# Redesigning a nanobody against a HicB antitoxin

The target is a bacterial HicB family antitoxin from a type II toxin-antitoxin system.

Target sequence: MKLRDQYLKIVEWSEEDLCYVGSIPGWIGACCHGEEEQKVYRELCQILDEWIELYQQDGKPLPRATAGKS

Starting nanobody: EVQLVESGGGVVQPGGSLRLSCAASGFTISNYAMSWVRQAPGKGPEWVSSIIGITGDTLYADSVKGRFTISRDNSKNTLYLQMNSLRPEDTALYYCARDASASLAGIGTGYFIHSSQGTLVTVSS

Modelled complex:
Amino acid sequence: MKLRDQYLKIVEWSEEDLCYVGSIPGWIGACCHGEEEQKVYRELCQILDEWIELYQQDGKPLPRATAGKS
Amino acid sequence: EVQLVESGGGVVQPGGSLRLSCAASGFTISNYAMSWVRQAPGKGPEWVSSIIGITGDTLYADSVKGRFTISRDNSKNTLYLQMNSLRPEDTALYYCARDASASLAGIGTGYFIHSSQGTLVTVSS
């Protein structure tokens, strides 16, 4: 299980922005967008991996998990 | 209408300091990840720093760590970048963006829904 699997990822249509918006609720928030929801999801995963790495490099604790357990 | 208007650019000597401002309207900056991005002449965009909305956590590119400080004033809906110990290689067009990402796939023309036009920072001896 990758660390990014512990965080809820949302891709949703934004009528305000006329595109799909990718977000990580409770943490990064809205952070990418595009015309294709599958591409936005891939970018969300990349963004989350990069931010996790930056937190770890800085010695910052990761936020509490929001996904991956019932 | 979402708008981002930046200011504070100029010409400075190596070792000098500048403070950039980015005034936001049409949205509340504390609800979003906000970023500074720069583009040097003849180069692609480079992520500089981000501040995460609700948590206020700050992140920096390795090239600017220890020299630049991102901050915000939520009462003025304004994002700041304090740039200290400036070097000639910091010369670039600096702009702020909403919904920005540290990913190279997310940074670049066409991946930011909203960004400012940019303010030029020139560091020369």

Every structure here is a computed model, and every binding outcome is predicted from those models rather than measured.

## Step 1: D57N

The binder's D57, in CDR2 (numbering is sequential along each chain), rests against target Y55 and hydrogen-bonds to it. Replacing it with asparagine is predicted to impair binding. The variant has no reliable placement on the target, so contacts cannot explain why. The starting design remains the parent, the best design so far.

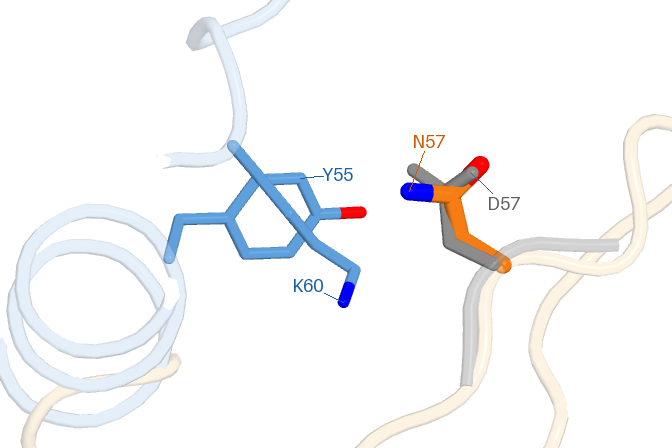
D57N laid onto the parent's pose near target Y55 and K60, with the old side chain gray, the new one orange and target residues blue. Each close-up shows one of several predicted models, with close polar atoms joined by dashes; the text goes by what most predictions agree on, which may be fewer bonds.

## Step 2: I113Y

In the binder's CDR3, I113 lies against target D17 and H33. Tyrosine brings a predicted gain and joins the parent. It keeps those contacts, reaches target C19 and hydrogen-bonds to H33, so a larger ring with a polar tip may suit this patch. The pose also shifts, pairing the backbones of binder I54 and target W27.

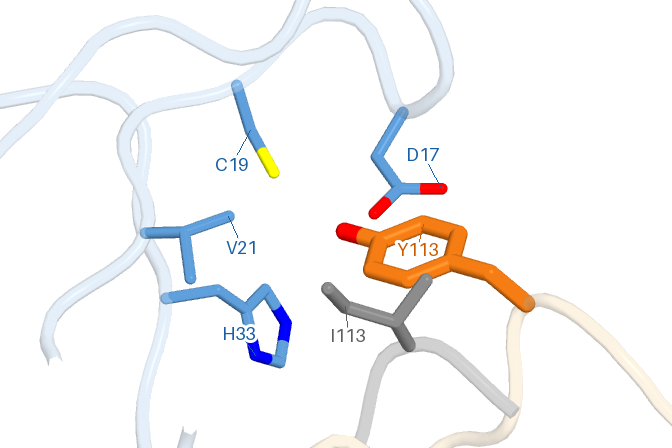
I113Y with target D17, C19, V21 and H33.

## Step 3: S101T

S101, in the binder's CDR3, only grazes target C31. Threonine, which adds a methyl group, is predicted to be harmful, and the parent stands. T101 sits more firmly against C31, but the nanobody takes a different pose, perhaps because this loop cannot fit the branched side chain without rearranging.

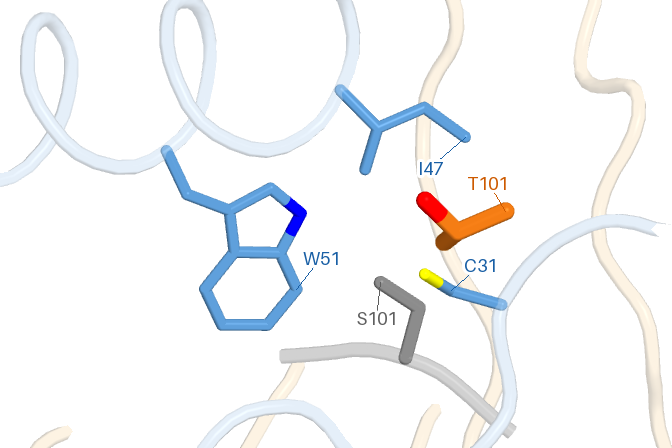
S101T with target C31, I47 and W51, the parent laid onto the new pose.

## Step 4: R98Y

At the base of CDR3, binder R98 forms salt bridges with target E16 and D17. Tyrosine gives a predicted loss and is dropped. It merely brushes target A30, and the shifted pose breaks backbone hydrogen bonds to target A30 and W27. The acidic loop probably needs a positive partner.

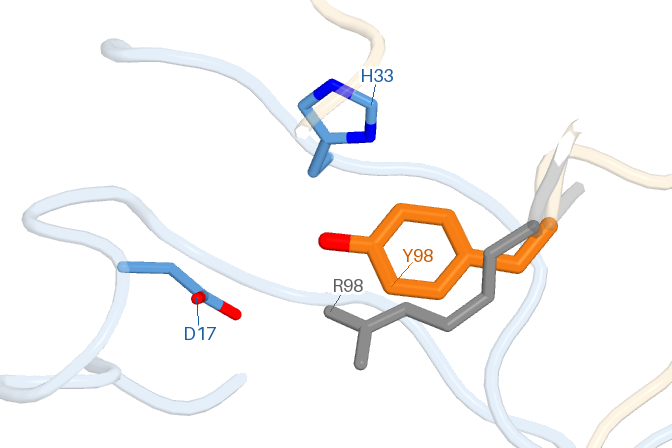
R98Y with target D17 and H33, the parent laid onto the new pose.

## Step 5: D57I

In the current parent, binder D57 touches target W51 and Y55, hydrogen-bonds to Y55 and forms a salt bridge with K60. Isoleucine is predicted to impair binding severely, so aspartate stays. The modelled pose is too uncertain to interpret, although a hydrocarbon side chain could supply neither polar interaction.

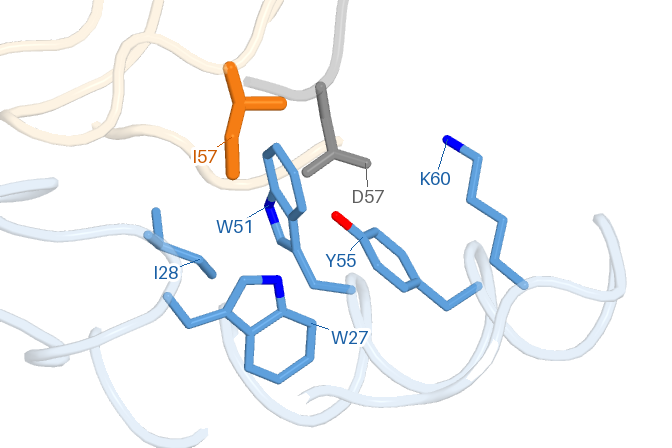
D57I with target W27, I28, W51, Y55 and K60.

## Step 6: T55L+A100F

Binder T55 touches target W27 and hydrogen-bonds to Y55, while the backbone of binder A100 bonds to target H33. Leucine and phenylalanine together are predicted to be harmless, but offer no advance and are not kept. L55 retains W27 without the hydrogen bond. F100 meets target D17 and H33 and pairs backbones with C32, while binder Y113 loses target C19. These changes may cancel out.

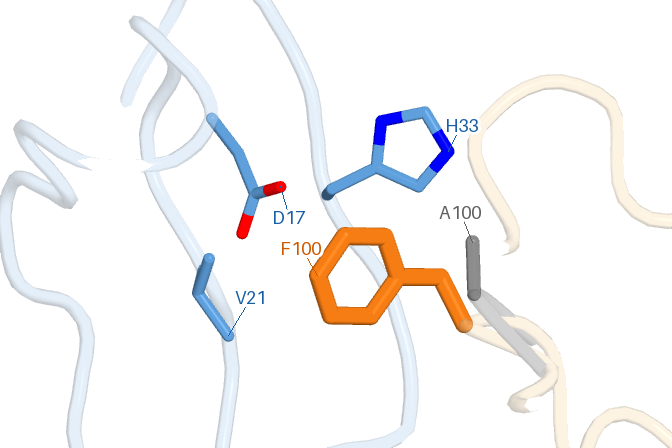
A100F with target D17, V21 and H33.

## Step 7: S103T

The binder's S103, in CDR3, makes light contact with I47 and E50 on the target's helix. The outcome with threonine is a predicted loss, leaving the parent unchanged. T103 presses on E50, but the binder shifts and loses backbone bonds to target A30 and W27. Room beside the helix may be limited.

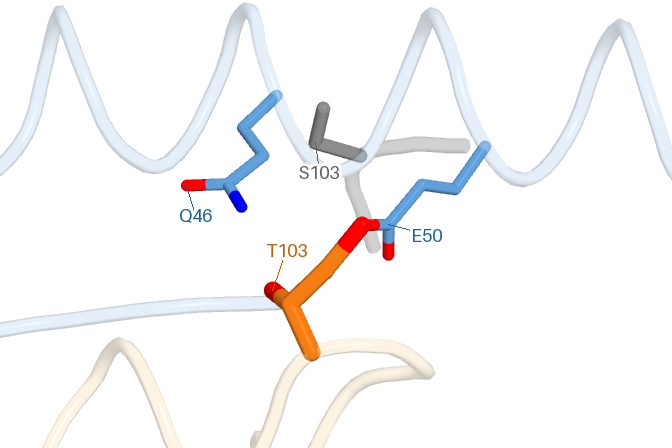
S103T with target Q46 and E50, the parent laid onto the new pose.

## Step 8: A102R

Binder A102 nestles against target C31, pairs backbones with it, and also hydrogen-bonds through its backbone to target W51. Arginine is predicted to be harmful and is discarded. In a shifted pose, R102 trades those contacts for a backbone bond to target E50 and contact with L54. It is probably too long for alanine's niche.

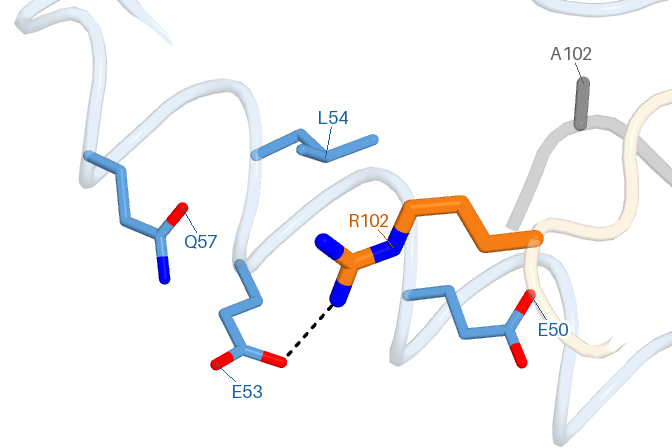
A102R with target E50, E53, L54 and Q57, the parent laid onto the new pose.

## Step 9: G106K

G106, in the binder's CDR3, has no lasting contact with the target. Lysine is predicted to improve binding and is carried forward. It forms a salt bridge with E43 on the target's helix, and the likely benefit is that its long, flexible side chain delivers a complementary charge without disturbing the pose.

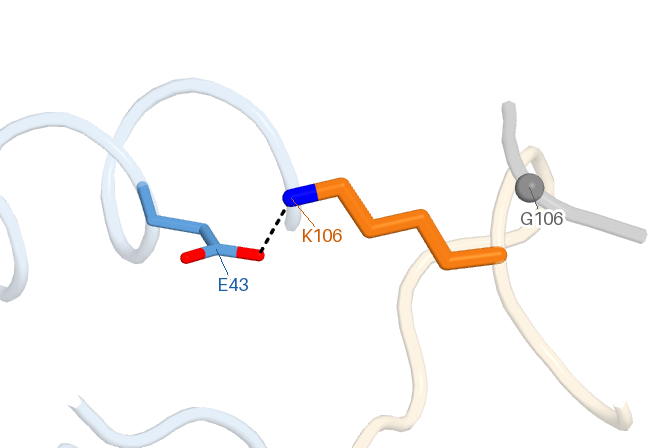
G106K with target E43.

## Step 10: I54A+A100G

Binder I54 touches target G26 and pairs backbones with W27, while binder A100 skims target C31, C32 and H33. Trimming them to alanine and glycine is predicted to be helpful, and both replacements enter the parent. The contacts are unchanged, so they do not explain the result, and neither replacement can be credited alone.

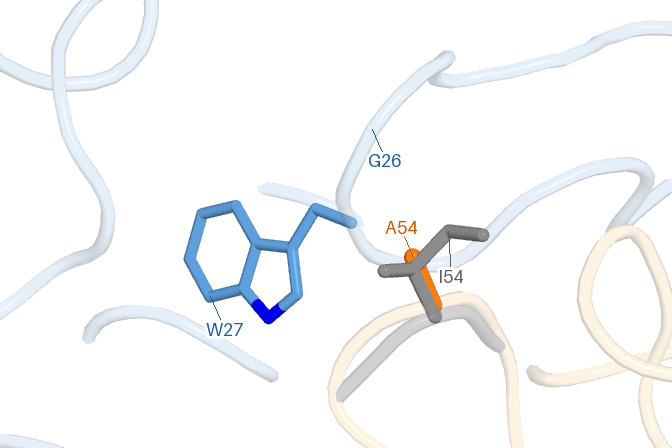
I54A with target G26 and W27.

## Step 11: D57G

Glycine removes the side chain with which binder D57 engages target W51, Y55 and K60. A large predicted loss follows, and the parent stands. G57 holds no stable contact, and as the pose shifts, binder A54 and T55 lose their packing against target G26 and W27. Aspartate may help anchor the whole CDR2 loop.

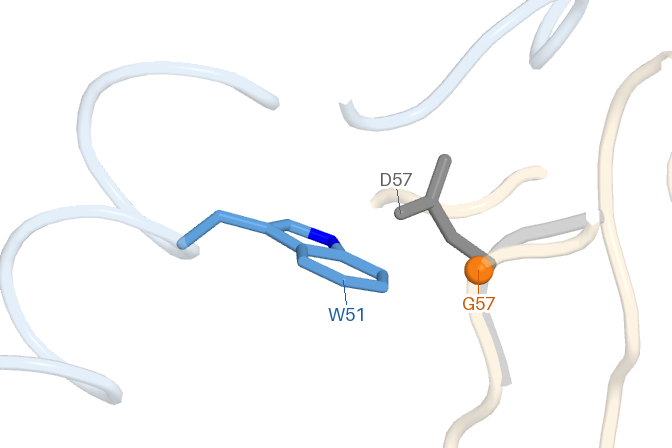
D57G with target W51, the parent laid onto the new pose.

## Step 12: K106G

Binder K106, the partner of target E43, reverts to glycine. This is predicted to be very harmful, so lysine stays. The salt bridge disappears, and the shifted pose also breaks the backbone pairing of binder A102 with target C31 and the bridge from binder R98 to target E16. Lysine seems to help hold CDR3 in position.

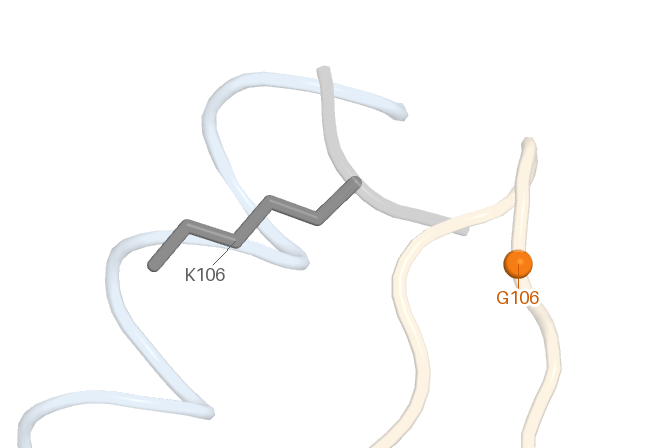
K106G, with the parent laid onto the new pose.

## Step 13: D57T

Threonine replaces binder D57, which hydrogen-bonds to target Y55 and pairs with K60's charge. The predicted loss is large, and the variant is set aside. T57 still touches target W51 and bonds to Y55, but lacks the salt bridge and the packing against Y55. The hydrogen bond alone appears insufficient.

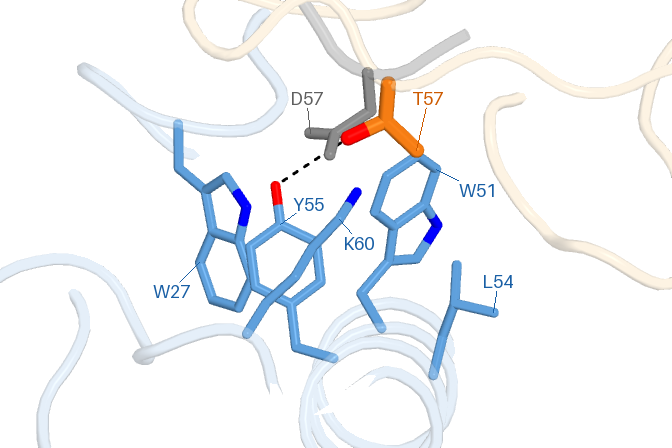
D57T with target W27, W51, L54, Y55 and K60.

## Step 14: G53Y+K106V

Binder G53, in CDR2, lightly contacts target W27, I28 and G29, and binder K106 pairs with target E43. Together, tyrosine and valine are predicted to impair binding greatly, and neither is kept. Y53 lies along those same residues and hydrogen-bonds to the backbone of target G26, but V106 finds no steady partner and the pose shifts. The missing salt bridge is a plausible cause, though tyrosine's own effect is not isolated.

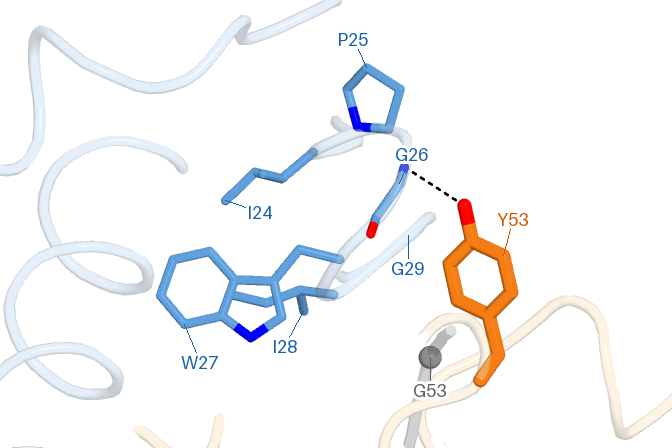
G53Y with target I24, P25, G26, W27, I28 and G29.

## Step 15: D57A

Alanine strips the carboxylate from binder D57, beside target W51, Y55 and K60. It is predicted to be very harmful, and aspartate remains. A57 keeps only the W51 contact, and a new hydrogen bond from binder S101 to target E43 apparently cannot make up for losing Y55 and K60.

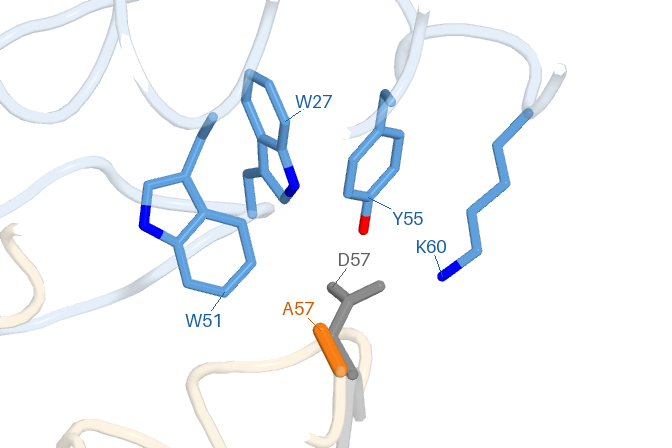
D57A with target W27, W51, Y55 and K60.

## Step 16: K106L

Leucine takes the place of binder K106 opposite target E43. The result is a large predicted loss, so the parent is retained. L106 lies against target E43, Q46 and I47, yet the pose shifts and binder A54 loses its backbone bond to target W27. As with glycine, this suggests that charge matters here more than bulk.

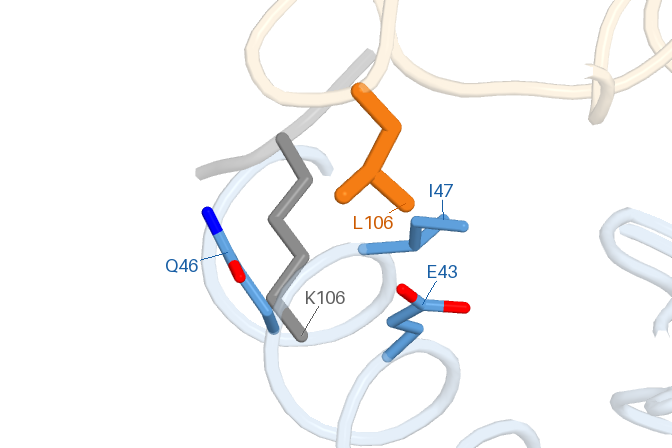
K106L with target E43, Q46 and I47, the parent laid onto the new pose.

## Step 17: T55E+Y113I

Binder T55 rests on target W27, while binder Y113 touches target D17 and hydrogen-bonds to H33. With glutamate and isoleucine, predicted binding is about the same, and the parent stays. E55 contacts target P63, I113 keeps only D17, and binder A54 gains packing against W27. Given step 2, glutamate may offset the missing tyrosine, or tyrosine may matter less in this parent.

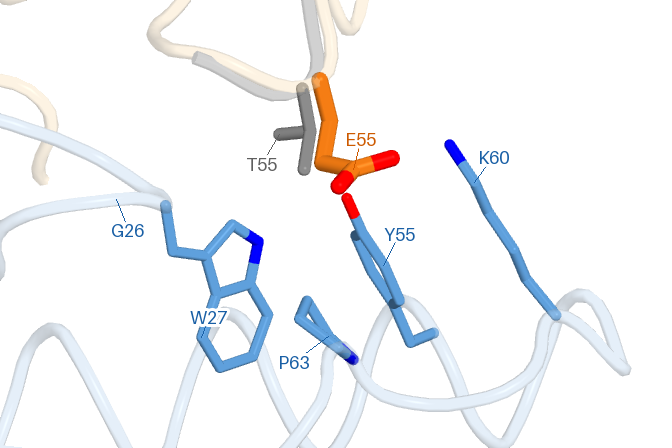
T55E with target G26, W27, Y55, K60 and P63.

## Step 18: D57W

Tryptophan puts a large ring where binder D57 meets target W51, Y55 and K60. It is predicted to impair binding and is not adopted. W57 spreads over target W51, L54, Y55, D58 and K60 without the hydrogen bond or salt bridge. Broad packing may partly compensate, since the predicted loss is smaller than with glycine, alanine or threonine.

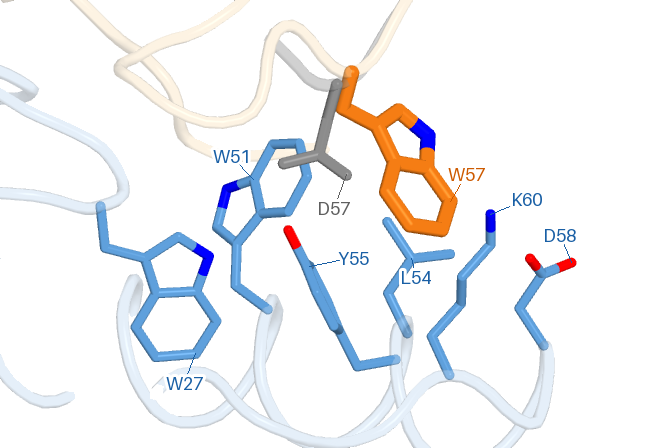
D57W with target W27, W51, L54, Y55, D58 and K60.

## Step 19: S101T

Binder S101 still only grazes target C31, but the parent has acquired G106K and I54A+A100G since step 3. This time threonine yields a predicted gain and is kept. T101 lightly touches target C31, E43 and I47, and the pose holds. Such faint contacts explain little; perhaps the binder's neighboring G100 makes room, or its K106 steadies the loop.

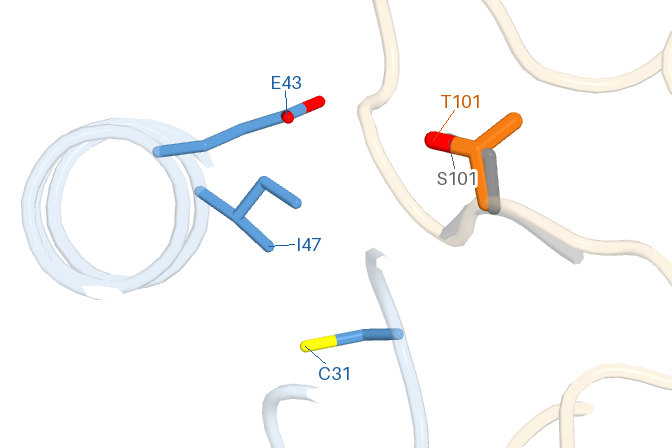
S101T with target C31, E43 and I47.

## The final design: I54A+A100G+S101T+G106K+I113Y

Step 19 gives the best design overall, with a large predicted gain over the start and a confidently modelled interface.

Final nanobody: EVQLVESGGGVVQPGGSLRLSCAASGFTISNYAMSWVRQAPGKGPEWVSSIIGATGDTLYADSVKGRFTISRDNSKNTLYLQMNSLRPEDTALYYCARDGTASLAKIGTGYFYHSSQGTLVTVSS

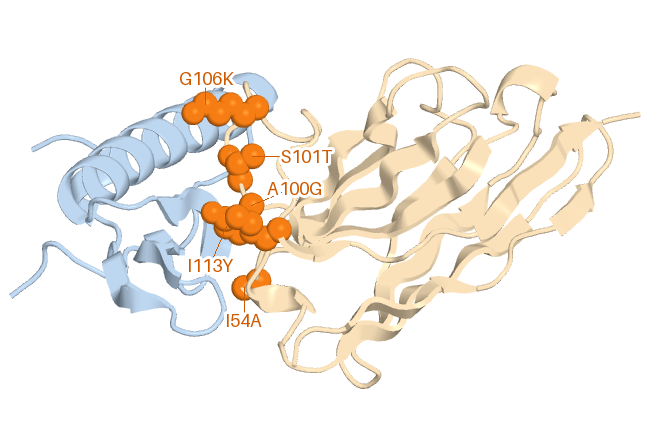
The final complex, with the target pale blue, the binder pale orange and side chains that differ from the start as orange spheres.

## What this target wants from a binder

The predictions favor complementary charges: binder R98 against target E16 and D17, binder K106 against target E43, and binder D57 against target K60. That aspartate also engages target W51 and Y55, and it outperforms every replacement tried.

Between these anchors, the models favor close backbone pairing of binder N31, A54 and A102 with target A30, W27 and C31, respectively, while the binder's hydrophobic I52 and L104 cover target W51. Small side chains suit binder positions 102 and 103, and A54 with G100 is favored as a pair. Tyrosine at binder position 113 fits target H33 but may be dispensable, and threonine at 101 is predicted to help only in the later background.

The predictions argue against trading a salt bridge for hydrophobic contact, and against adding bulk at binder positions 102 and 103. Extra local contact is often a poor bargain when it moves the nanobody and breaks backbone hydrogen bonds elsewhere.